Scientist: What is the target?

Colleague: An ABM domain-containing protein, or possibly one domain of it. The binder is a nanobody.

Scientist: Here are the starting sequences, each numbered sequentially rather than by an antibody scheme.

Target: MVSLEFDLSTESESDAFFGAFFKFVEAASIQDADSISVRSDPAGDHLTKVVTFEDELQADQFKTYWTQRRRWLGL

Nanobody: QVQLQESGGGLVQPGGSLTLSCAASGYTSGILEMGWFRQAPGKENEGVAAIDWGDGETTYADSVKGRFTISRDNAKDTVYLRMNSLKPEDTAIYYCASQVFFRSTGAIENYWGQGTQVTVSS

Backbone model:
Amino acid sequence: MVSLEFDLSTESESDAFFGAFFKFVEAASIQDADSISVRSDPAGDHLTKVVTFEDELQADQFKTYWTQRRRWLGL
Amino acid sequence: QVQLQESGGGLVQPGGSLTLSCAASGYTSGILEMGWFRQAPGKENEGVAAIDWGDGETTYADSVKGRFTISRDNAKDTVYLRMNSLKPEDTAIYYCASQVFFRSTGAIENYWGQGTQVTVSS
């Protein structure tokens, strides 16, 4: 399992991030919802998101997807 | 592979309208989203509008909200950017872009069109 941290700037970006995560899960046909997860960092900054992936390939896929989404959103 | 072909650019007066189109061909079943970026002379490339291929949700840059509308033709793998109330500041090369998911490799890749010029001047 691989975890990545994403530091977001605003609550609006946080909402867009969750939207992107769920769209990614649907598009990648991820059938086991327990195999990939997203949560806010409970220890501090609520704008830091931690995503846990099955492997590095899946982590790279989502990172690519989110990077382009950010560009369209102007973030 | 996905190929993107833009059309509809041109010269228009301030306050005028143009509609851009972008047709996708090739591996279109993997398209996740399509939209436009633009690049004005001496400026960085910026996002303009995008549409999600699954649910049709749209995204707009603040500078174009209320003036530009992105839409999709369900039958043609084509997106449109209707641009109204054009300003000189909208002058740029507009690039169609798409994110594509390849099931065989698991890759997500970005594709770009050749660009189409929009010029807004008196």

Where is the site?

Colleague: Mostly on target helices, covering Lys23 to Ala28 and Leu57 to Leu73, along with Ser29 in a loop. Every structure and binding effect here comes from computational prediction, not laboratory measurement. Each trial substitutes nanobody residues in the best design so far, called the reference.

Scientist: We begin with leucine in place of Ile108, a CDR3 residue lying against the target's Phe24, Gln61 and Thr64. Briefly, its predicted effect on binding?

Colleague: It improves it, and this becomes the reference. Leu108 keeps Gln61 and Thr64 but trades Phe24 for Tyr65. Branching farther from the backbone may suit this surface better.

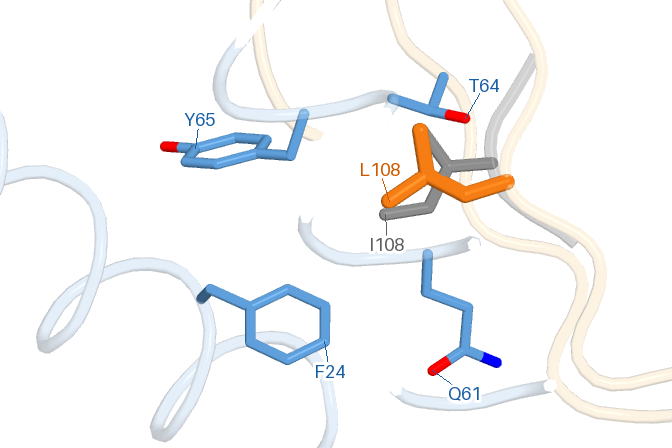
Leucine in place of Ile108 near target Phe24, Gln61, Thr64 and Tyr65, with the old side chain gray, the new one orange and target residues blue. In every panel, a dashed line is a polar contact in that particular model; the text goes by what most predictions agree on, which may be fewer bonds.

Scientist: Next door, Ala107 only grazes target Gln61. What happens to predicted binding with isoleucine there?

Colleague: It goes up, so Ile107 is kept. It just brushes target Leu57 and Gln61, but nanobody Phe101 now reaches target Ala27, and Leu108 takes over Gly106's backbone hydrogen bond to target Gln61. The benefit may come from resettling the loop.

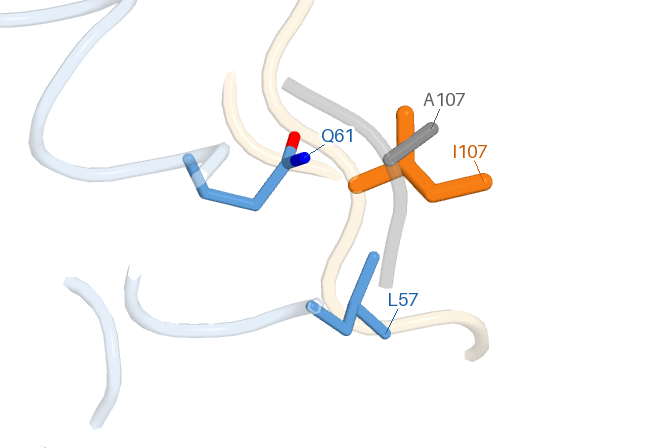
Isoleucine in place of Ala107, with target Leu57 and Gln61.

Scientist: Gln99 in CDR3 hydrogen-bonds to the backbone of target Tyr65 and rests against Tyr65 and Gln68. Is histidine in its place likely to strengthen binding?

Colleague: No, it probably weakens it greatly, and the reference stands. The variant has no reliable bound arrangement. A rigid ring may be unable to reproduce glutamine's reach and hydrogen bond.

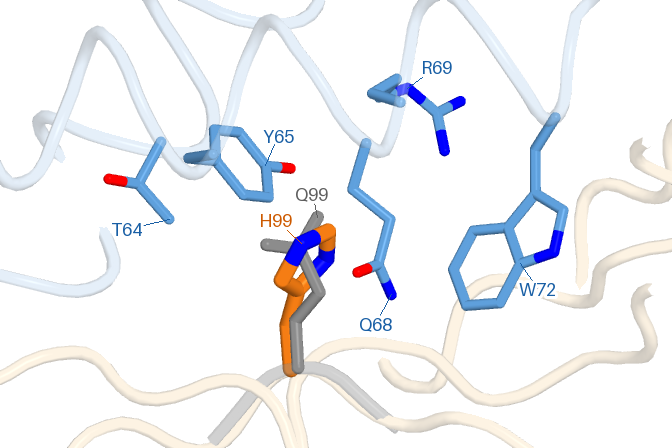
Histidine in place of Gln99, with target Tyr65, Gln68 and Trp72.

Scientist: Phe101, also in CDR3, covers target Ala27 and Ala28. How would you characterise the impact of leucine there on the bound state?

Colleague: The modelled bound state is about as stable, so Phe101 stays. Leucine touches Ala28 and Gln61. Nanobody Arg103 gains a hydrogen bond to the backbone of target Ala27, while nanobody Asp52 loses its salt bridge to target Lys23. This patch apparently doesn't require a ring.

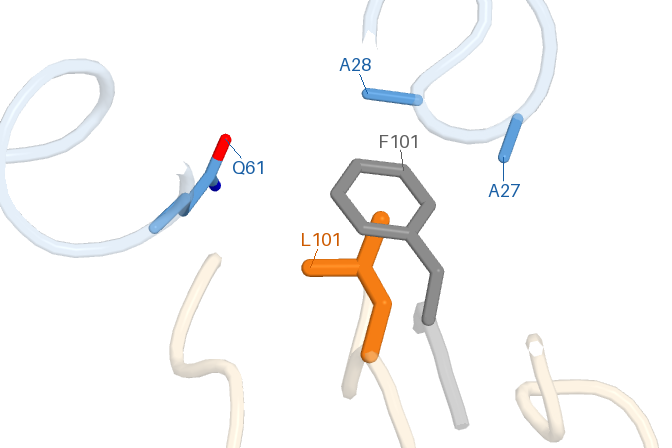
Leucine in place of Phe101, with target Ala27, Ala28 and Gln61.

Scientist: Now aspartate in place of Glu33, with phenylalanine in place of Thr105. Glu33, in CDR1, pairs with target Arg69 and leans on Trp72; Thr105, in CDR3, skims target Leu57. Claim: variant and reference are predicted to bind about equally. True or false?

Colleague: True, and neither substitution is kept. Asp33 preserves both contacts, presumably because it retains the charge, while Phe105 finds no lasting partner. Nanobody Thr59 and Asn110 lose their hydrogen bonds to the target, with no evident net cost.

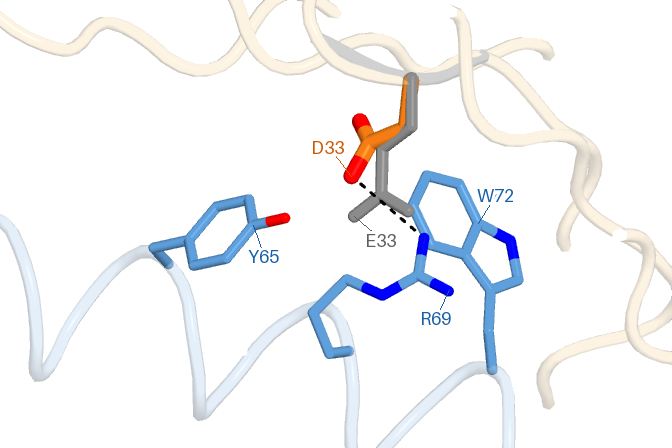
Aspartate in place of Glu33, with target Tyr65, Arg69 and Trp72.

Scientist: Take leucine in place of Gln99, the residue against target Tyr65 and Gln68. Is that a stronger or weaker predicted binder than the reference?

Colleague: Much weaker, so it is dropped. No dependable complex emerges. Leucine's side chain cannot hydrogen-bond to the backbone of Tyr65, and together with histidine this suggests that both shape and polarity matter.

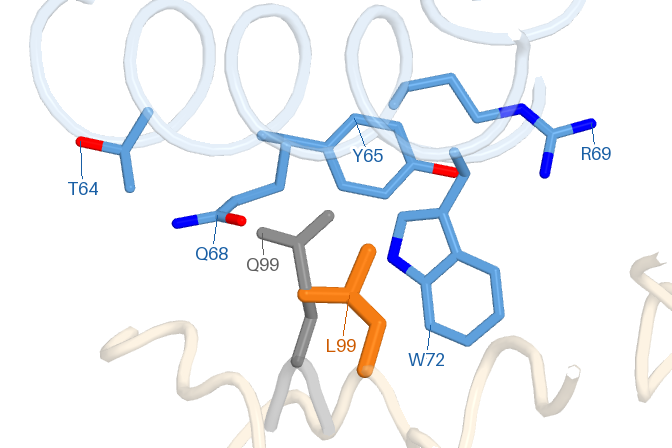
Leucine in place of Gln99, with target Tyr65, Gln68 and Trp72.

Scientist: Combine that Leu99 with glutamate in place of Asn110, a CDR3 residue that touches and hydrogen-bonds to target Gln68. Briefly, this pair and predicted binding?

Colleague: It impairs it severely, and both are discarded. The nanobody's placement is again uncertain. Leu99 does that alone, so we learn only that Glu110 doesn't rescue it.

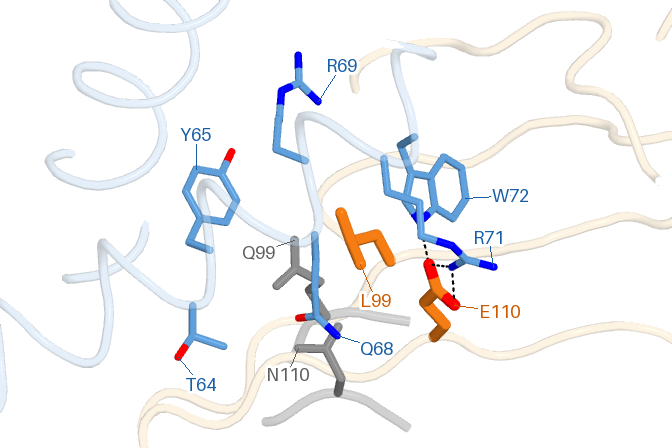
Leucine in place of Gln99 and glutamate in place of Asn110, with target Tyr65, Gln68 and Arg71.

Scientist: Glu57 in CDR2 forms a salt bridge with target Lys23, and Phe101 covers target Ala27 and Ala28. What happens to binding with lysine in place of Glu57 and tyrosine in place of Phe101?

Colleague: It likely drops sharply, so the reference stays. Tyr101 still covers both alanines, but Lys57 has no stable contact. Nanobody Asp55 also loses Lys23, and Thr59 and Asn110 lose hydrogen bonds. Repulsion between the lysines is plausible, though this trial can't separate the substitutions.

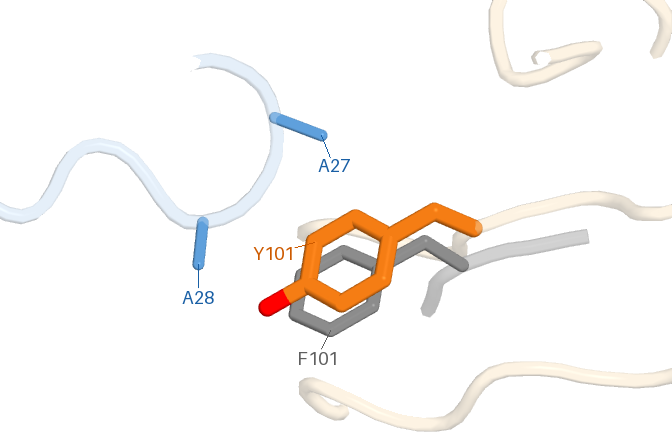
Tyrosine in place of Phe101, with target Ala27 and Ala28.

Scientist: Consider alanine in place of that same Phe101, with isoleucine in place of Leu108, which contacts target Gln61, Thr64 and Tyr65. Is the pair likely to strengthen binding?

Colleague: No, it probably weakens it, and neither is kept. Ala101 makes no consistent contact, and nanobody Leu32 loses target Ala27. Ile108 keeps Gln61 and returns to Phe24, leaving Thr64 and Tyr65. Since this reverses the first trial's gain, alanine needn't explain the whole loss.

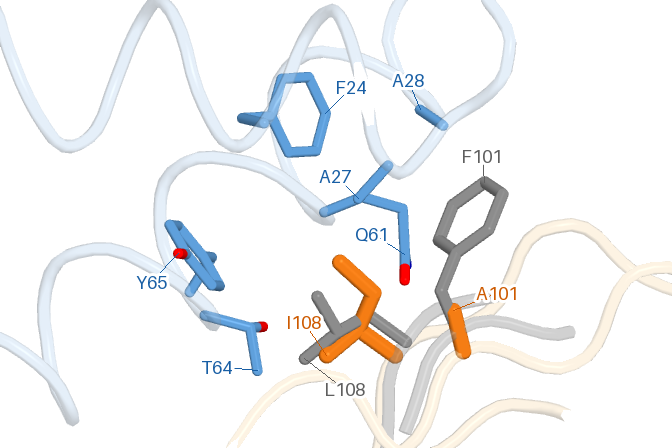
Isoleucine in place of Leu108 and alanine in place of Phe101, with target Phe24, Ala27, Ala28, Gln61 and Tyr65.

Scientist: Ala50 in CDR2 sits against target Trp72, and Gly106 in CDR3 lightly touches target Leu57 and Gln61. How do leucine in place of Ala50 and glutamine in place of Gly106 together affect the bound state?

Colleague: It is predicted to be stabilised, making this the reference. Leu50 offers Trp72 more hydrophobic surface, while Gln106 only grazes Ala28, Leu57 and Gln61. Nanobody Glu33 gains a hydrogen bond to target Tyr65, and Asp52 a salt bridge to target Arg69, although nanobody Asn45 and Thr59 lose hydrogen bonds. Better packing around Trp72 may help, but neither substitution can be credited alone.

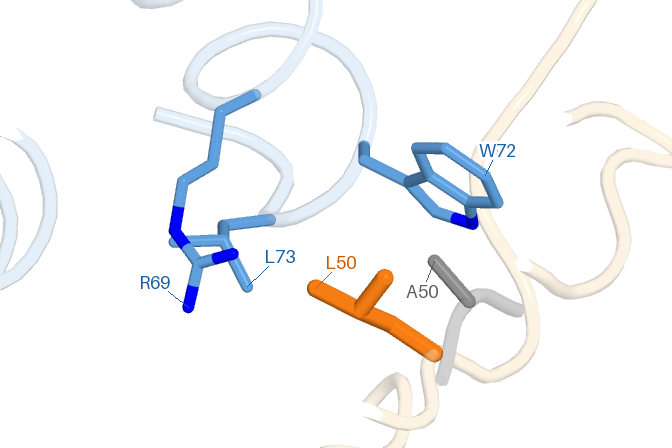
Leucine in place of Ala50, with target Arg69, Trp72 and Leu73.

Scientist: Leu108 now lies against target Thr64 and Tyr65, its backbone hydrogen-bonded to Gln61. Claim: with tyrosine in its place, predicted binding is about equal. True or false?

Colleague: False; it is far worse, and Leu108 stays. Tyr108 reaches Phe24, Ala27, Gln61 and Tyr65, even hydrogen-bonding to the backbone of Phe24. But nanobody Asp52 loses its bridge to target Arg69, and Asp55 its bridge to target Lys23. The bulky ring may shift the nanobody, disturbing distant contacts.

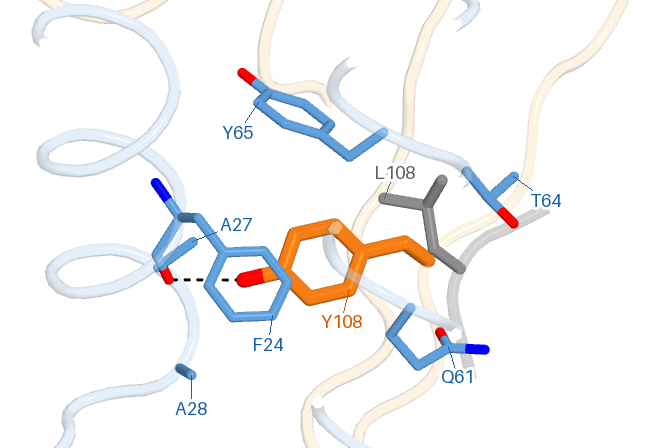
Tyrosine in place of Leu108, with target Phe24, Ala27, Gln61 and Tyr65.

Scientist: With threonine in place of Glu57, the partner of target Lys23, is the predicted binder stronger or weaker?

Colleague: Neither, it is about on par, so Glu57 remains. Thr57 has no regular target contact, and the bridges from nanobody Asp55 to target Lys23 and from Asp52 to target Arg69 also vanish. These seem dispensable, so their loss alone probably doesn't explain the Tyr108 result.

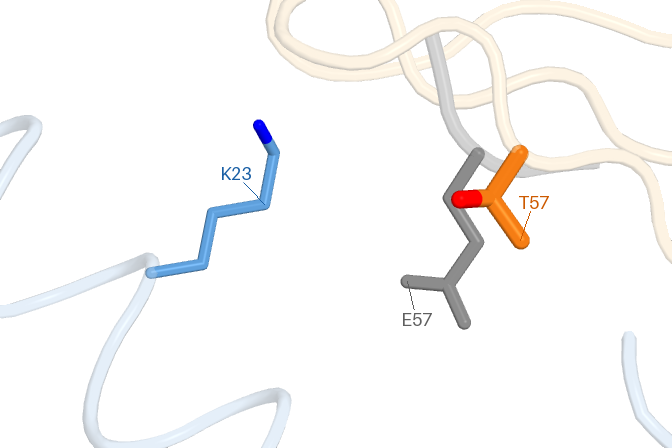
Threonine in place of Glu57, with target Lys23.

Scientist: Arg103 in CDR3 hydrogen-bonds to target Ser29. Briefly, threonine there and predicted binding?

Colleague: No real effect, and the reference is unchanged. Thr103 merely brushes target Ala27, while nanobody Phe37 regains contact with target Gln68. The lost bond, at the site's edge, probably contributes little.

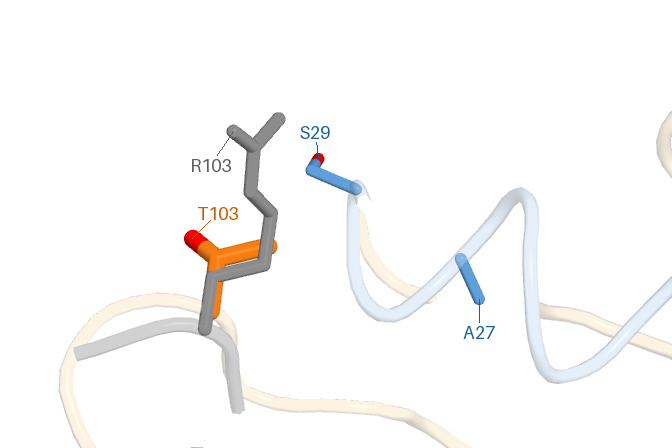
Threonine in place of Arg103, with target Ala27 and Ser29.

Scientist: Gly35 in CDR1 and Ser98 in CDR3 both make faint contact with target Trp72. What happens to binding with leucine in place of Gly35 and isoleucine in place of Ser98?

Colleague: It likely falls steeply, so both are dropped. The prediction offers no trustworthy complex. The larger side chains may crowd Trp72 or disturb the nanobody's own packing, and either could be responsible.

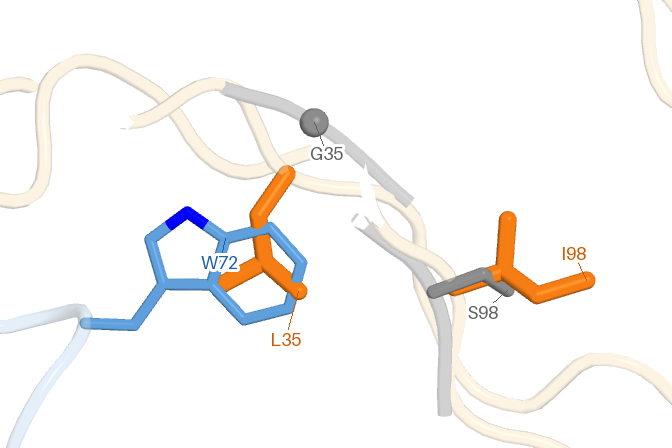
Leucine in place of Gly35 and isoleucine in place of Ser98, overlaid on the reference pose with target Trp72.

Scientist: Glu33 now hydrogen-bonds to and rests on target Tyr65, besides pairing with Arg69. Is leucine in its place likely to strengthen binding?

Colleague: No, it probably weakens it drastically, and Glu33 stays. No convincing binding position is found. Leucine can supply neither the charge nor the hydrogen bond, which fits the earlier tolerance of aspartate.

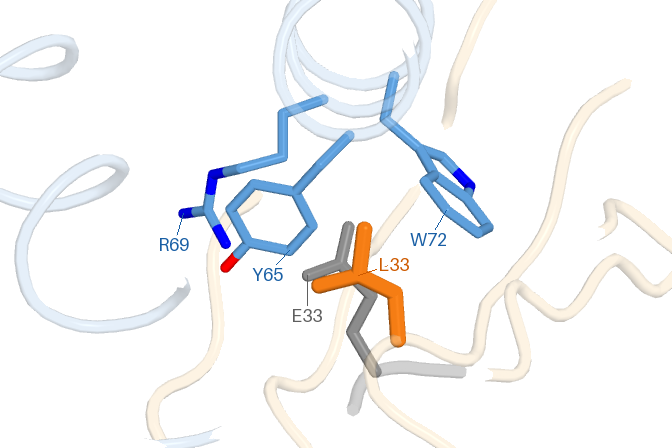
Leucine in place of Glu33, with target Tyr65, Arg69 and Trp72.

Scientist: How would you characterise the impact on the bound state of tyrosine in place of Asn110, which hydrogen-bonds to target Gln68?

Colleague: It is predicted to be heavily destabilised, so Asn110 stays. There is no reliable arrangement to inspect. Bulk is a likelier cause than the missing bond, which also disappeared in the fifth trial without net harm.

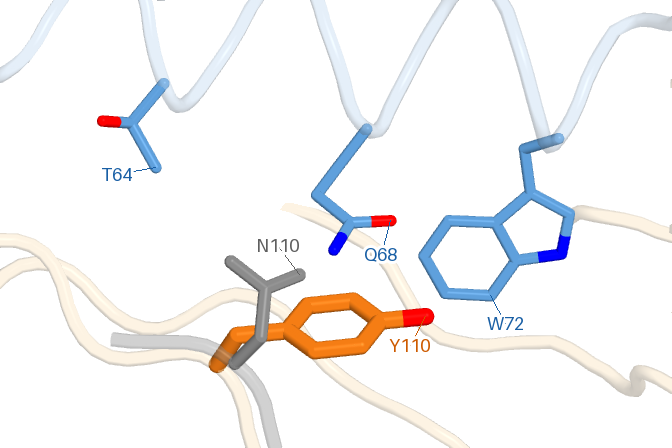
Tyrosine in place of Asn110, with target Thr64, Gln68 and Trp72.

Scientist: Take tryptophan in place of Glu33, beside target Tyr65 and Arg69. Claim: variant and reference are predicted to bind about equally. True or false?

Colleague: False; the variant is far worse and is set aside. Its placement is unresolved. A large ring evidently can't stand in for the acid that complements Arg69.

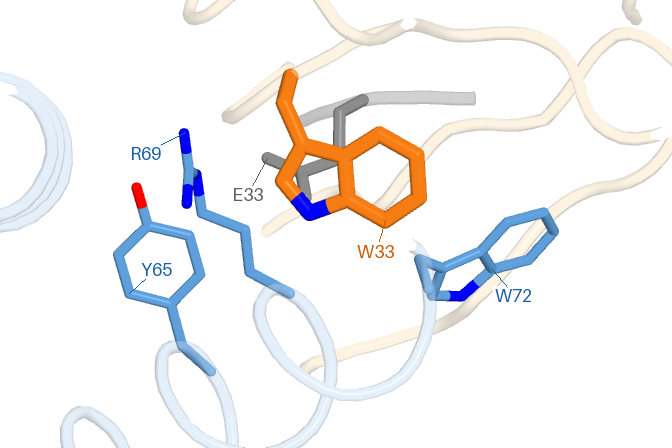
Tryptophan in place of Glu33, with target Tyr65, Arg69 and Trp72.

Scientist: With only alanine in place of Gly35, which just touches target Trp72, is the predicted binder stronger or weaker?

Colleague: Much weaker, so glycine stays. Ala35 presses on Trp72, but the backbone hydrogen bonds to Trp72 from nanobody framework residues Trp36 and Ala49 disappear. Even one methyl group seems to keep the target's ring from seating properly.

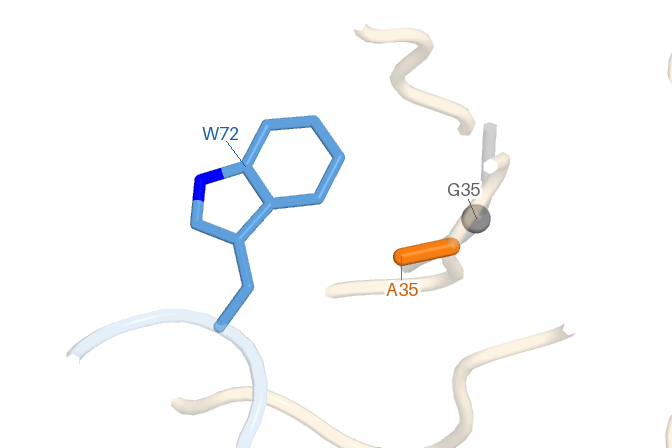
Alanine in place of Gly35, with target Trp72.

Scientist: Briefly, tyrosine alone in place of Phe101, over target Ala27 and Ala28, and predicted binding?

Colleague: No appreciable effect, so Phe101 stays. Tyr101 keeps both alanines and adds Phe24. That points toward Lys57 as the problem in the eighth trial, although the reference then was different.

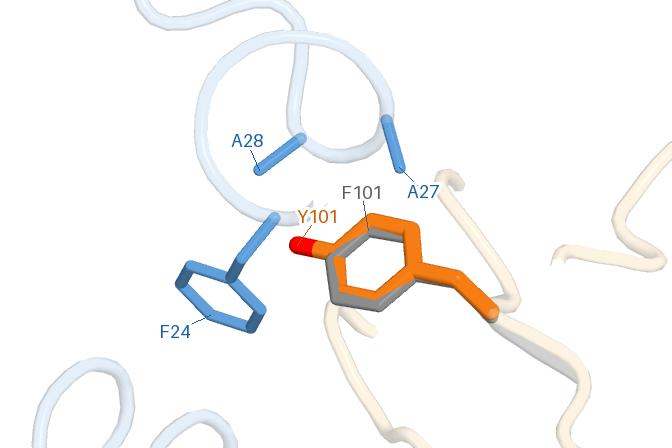
Tyrosine in place of Phe101, with target Phe24, Ala27 and Ala28.

Scientist: Which design is best overall?

Colleague: The tenth trial's, carrying Leu50, Gln106, Ile107 and Leu108. It is predicted to bind far better than the start, with moderate confidence in the interface.

Its sequence: QVQLQESGGGLVQPGGSLTLSCAASGYTSGILEMGWFRQAPGKENEGVALIDWGDGETTYADSVKGRFTISRDNAKDTVYLRMNSLKPEDTAIYYCASQVFFRSTQILENYWGQGTQVTVSS

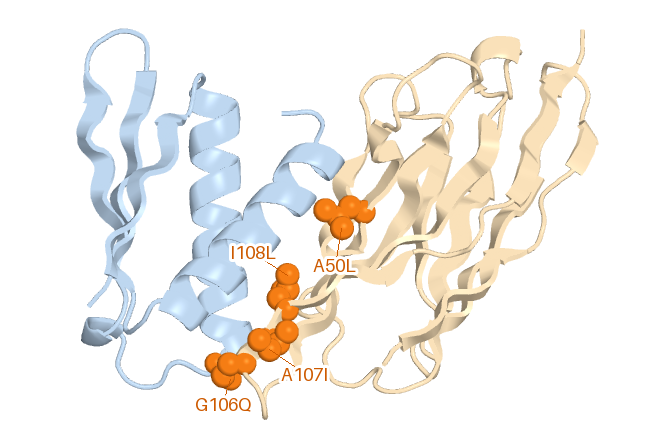
The whole final complex, target pale blue and nanobody pale orange, with side chains that differ from the start as orange spheres.

Scientist: So what does this target want from a binder?

Colleague: The predictions favor room for target Trp72: glycine at nanobody position 35, with Phe37, Leu50 and Ala97 around the ring and the backbone hydrogen bonds from Trp36 and Ala49 intact. Along the same target helix, they favor an acid at nanobody position 33 facing Arg69, glutamine at 99 for the backbone of Tyr65, leucine at 108 against Thr64 and Tyr65, and a compact residue such as asparagine at 110. Isoleucine at 107 helps, perhaps indirectly.

The edges are more forgiving: nanobody position 101 accepts phenylalanine, leucine or tyrosine, and 57 and 103 accept threonine. The predictions argue against even a small side chain at 35, hydrophobic replacements at 33, histidine or leucine at 99, tyrosine at 108 or 110 and, more tentatively, a positive charge facing target Lys23.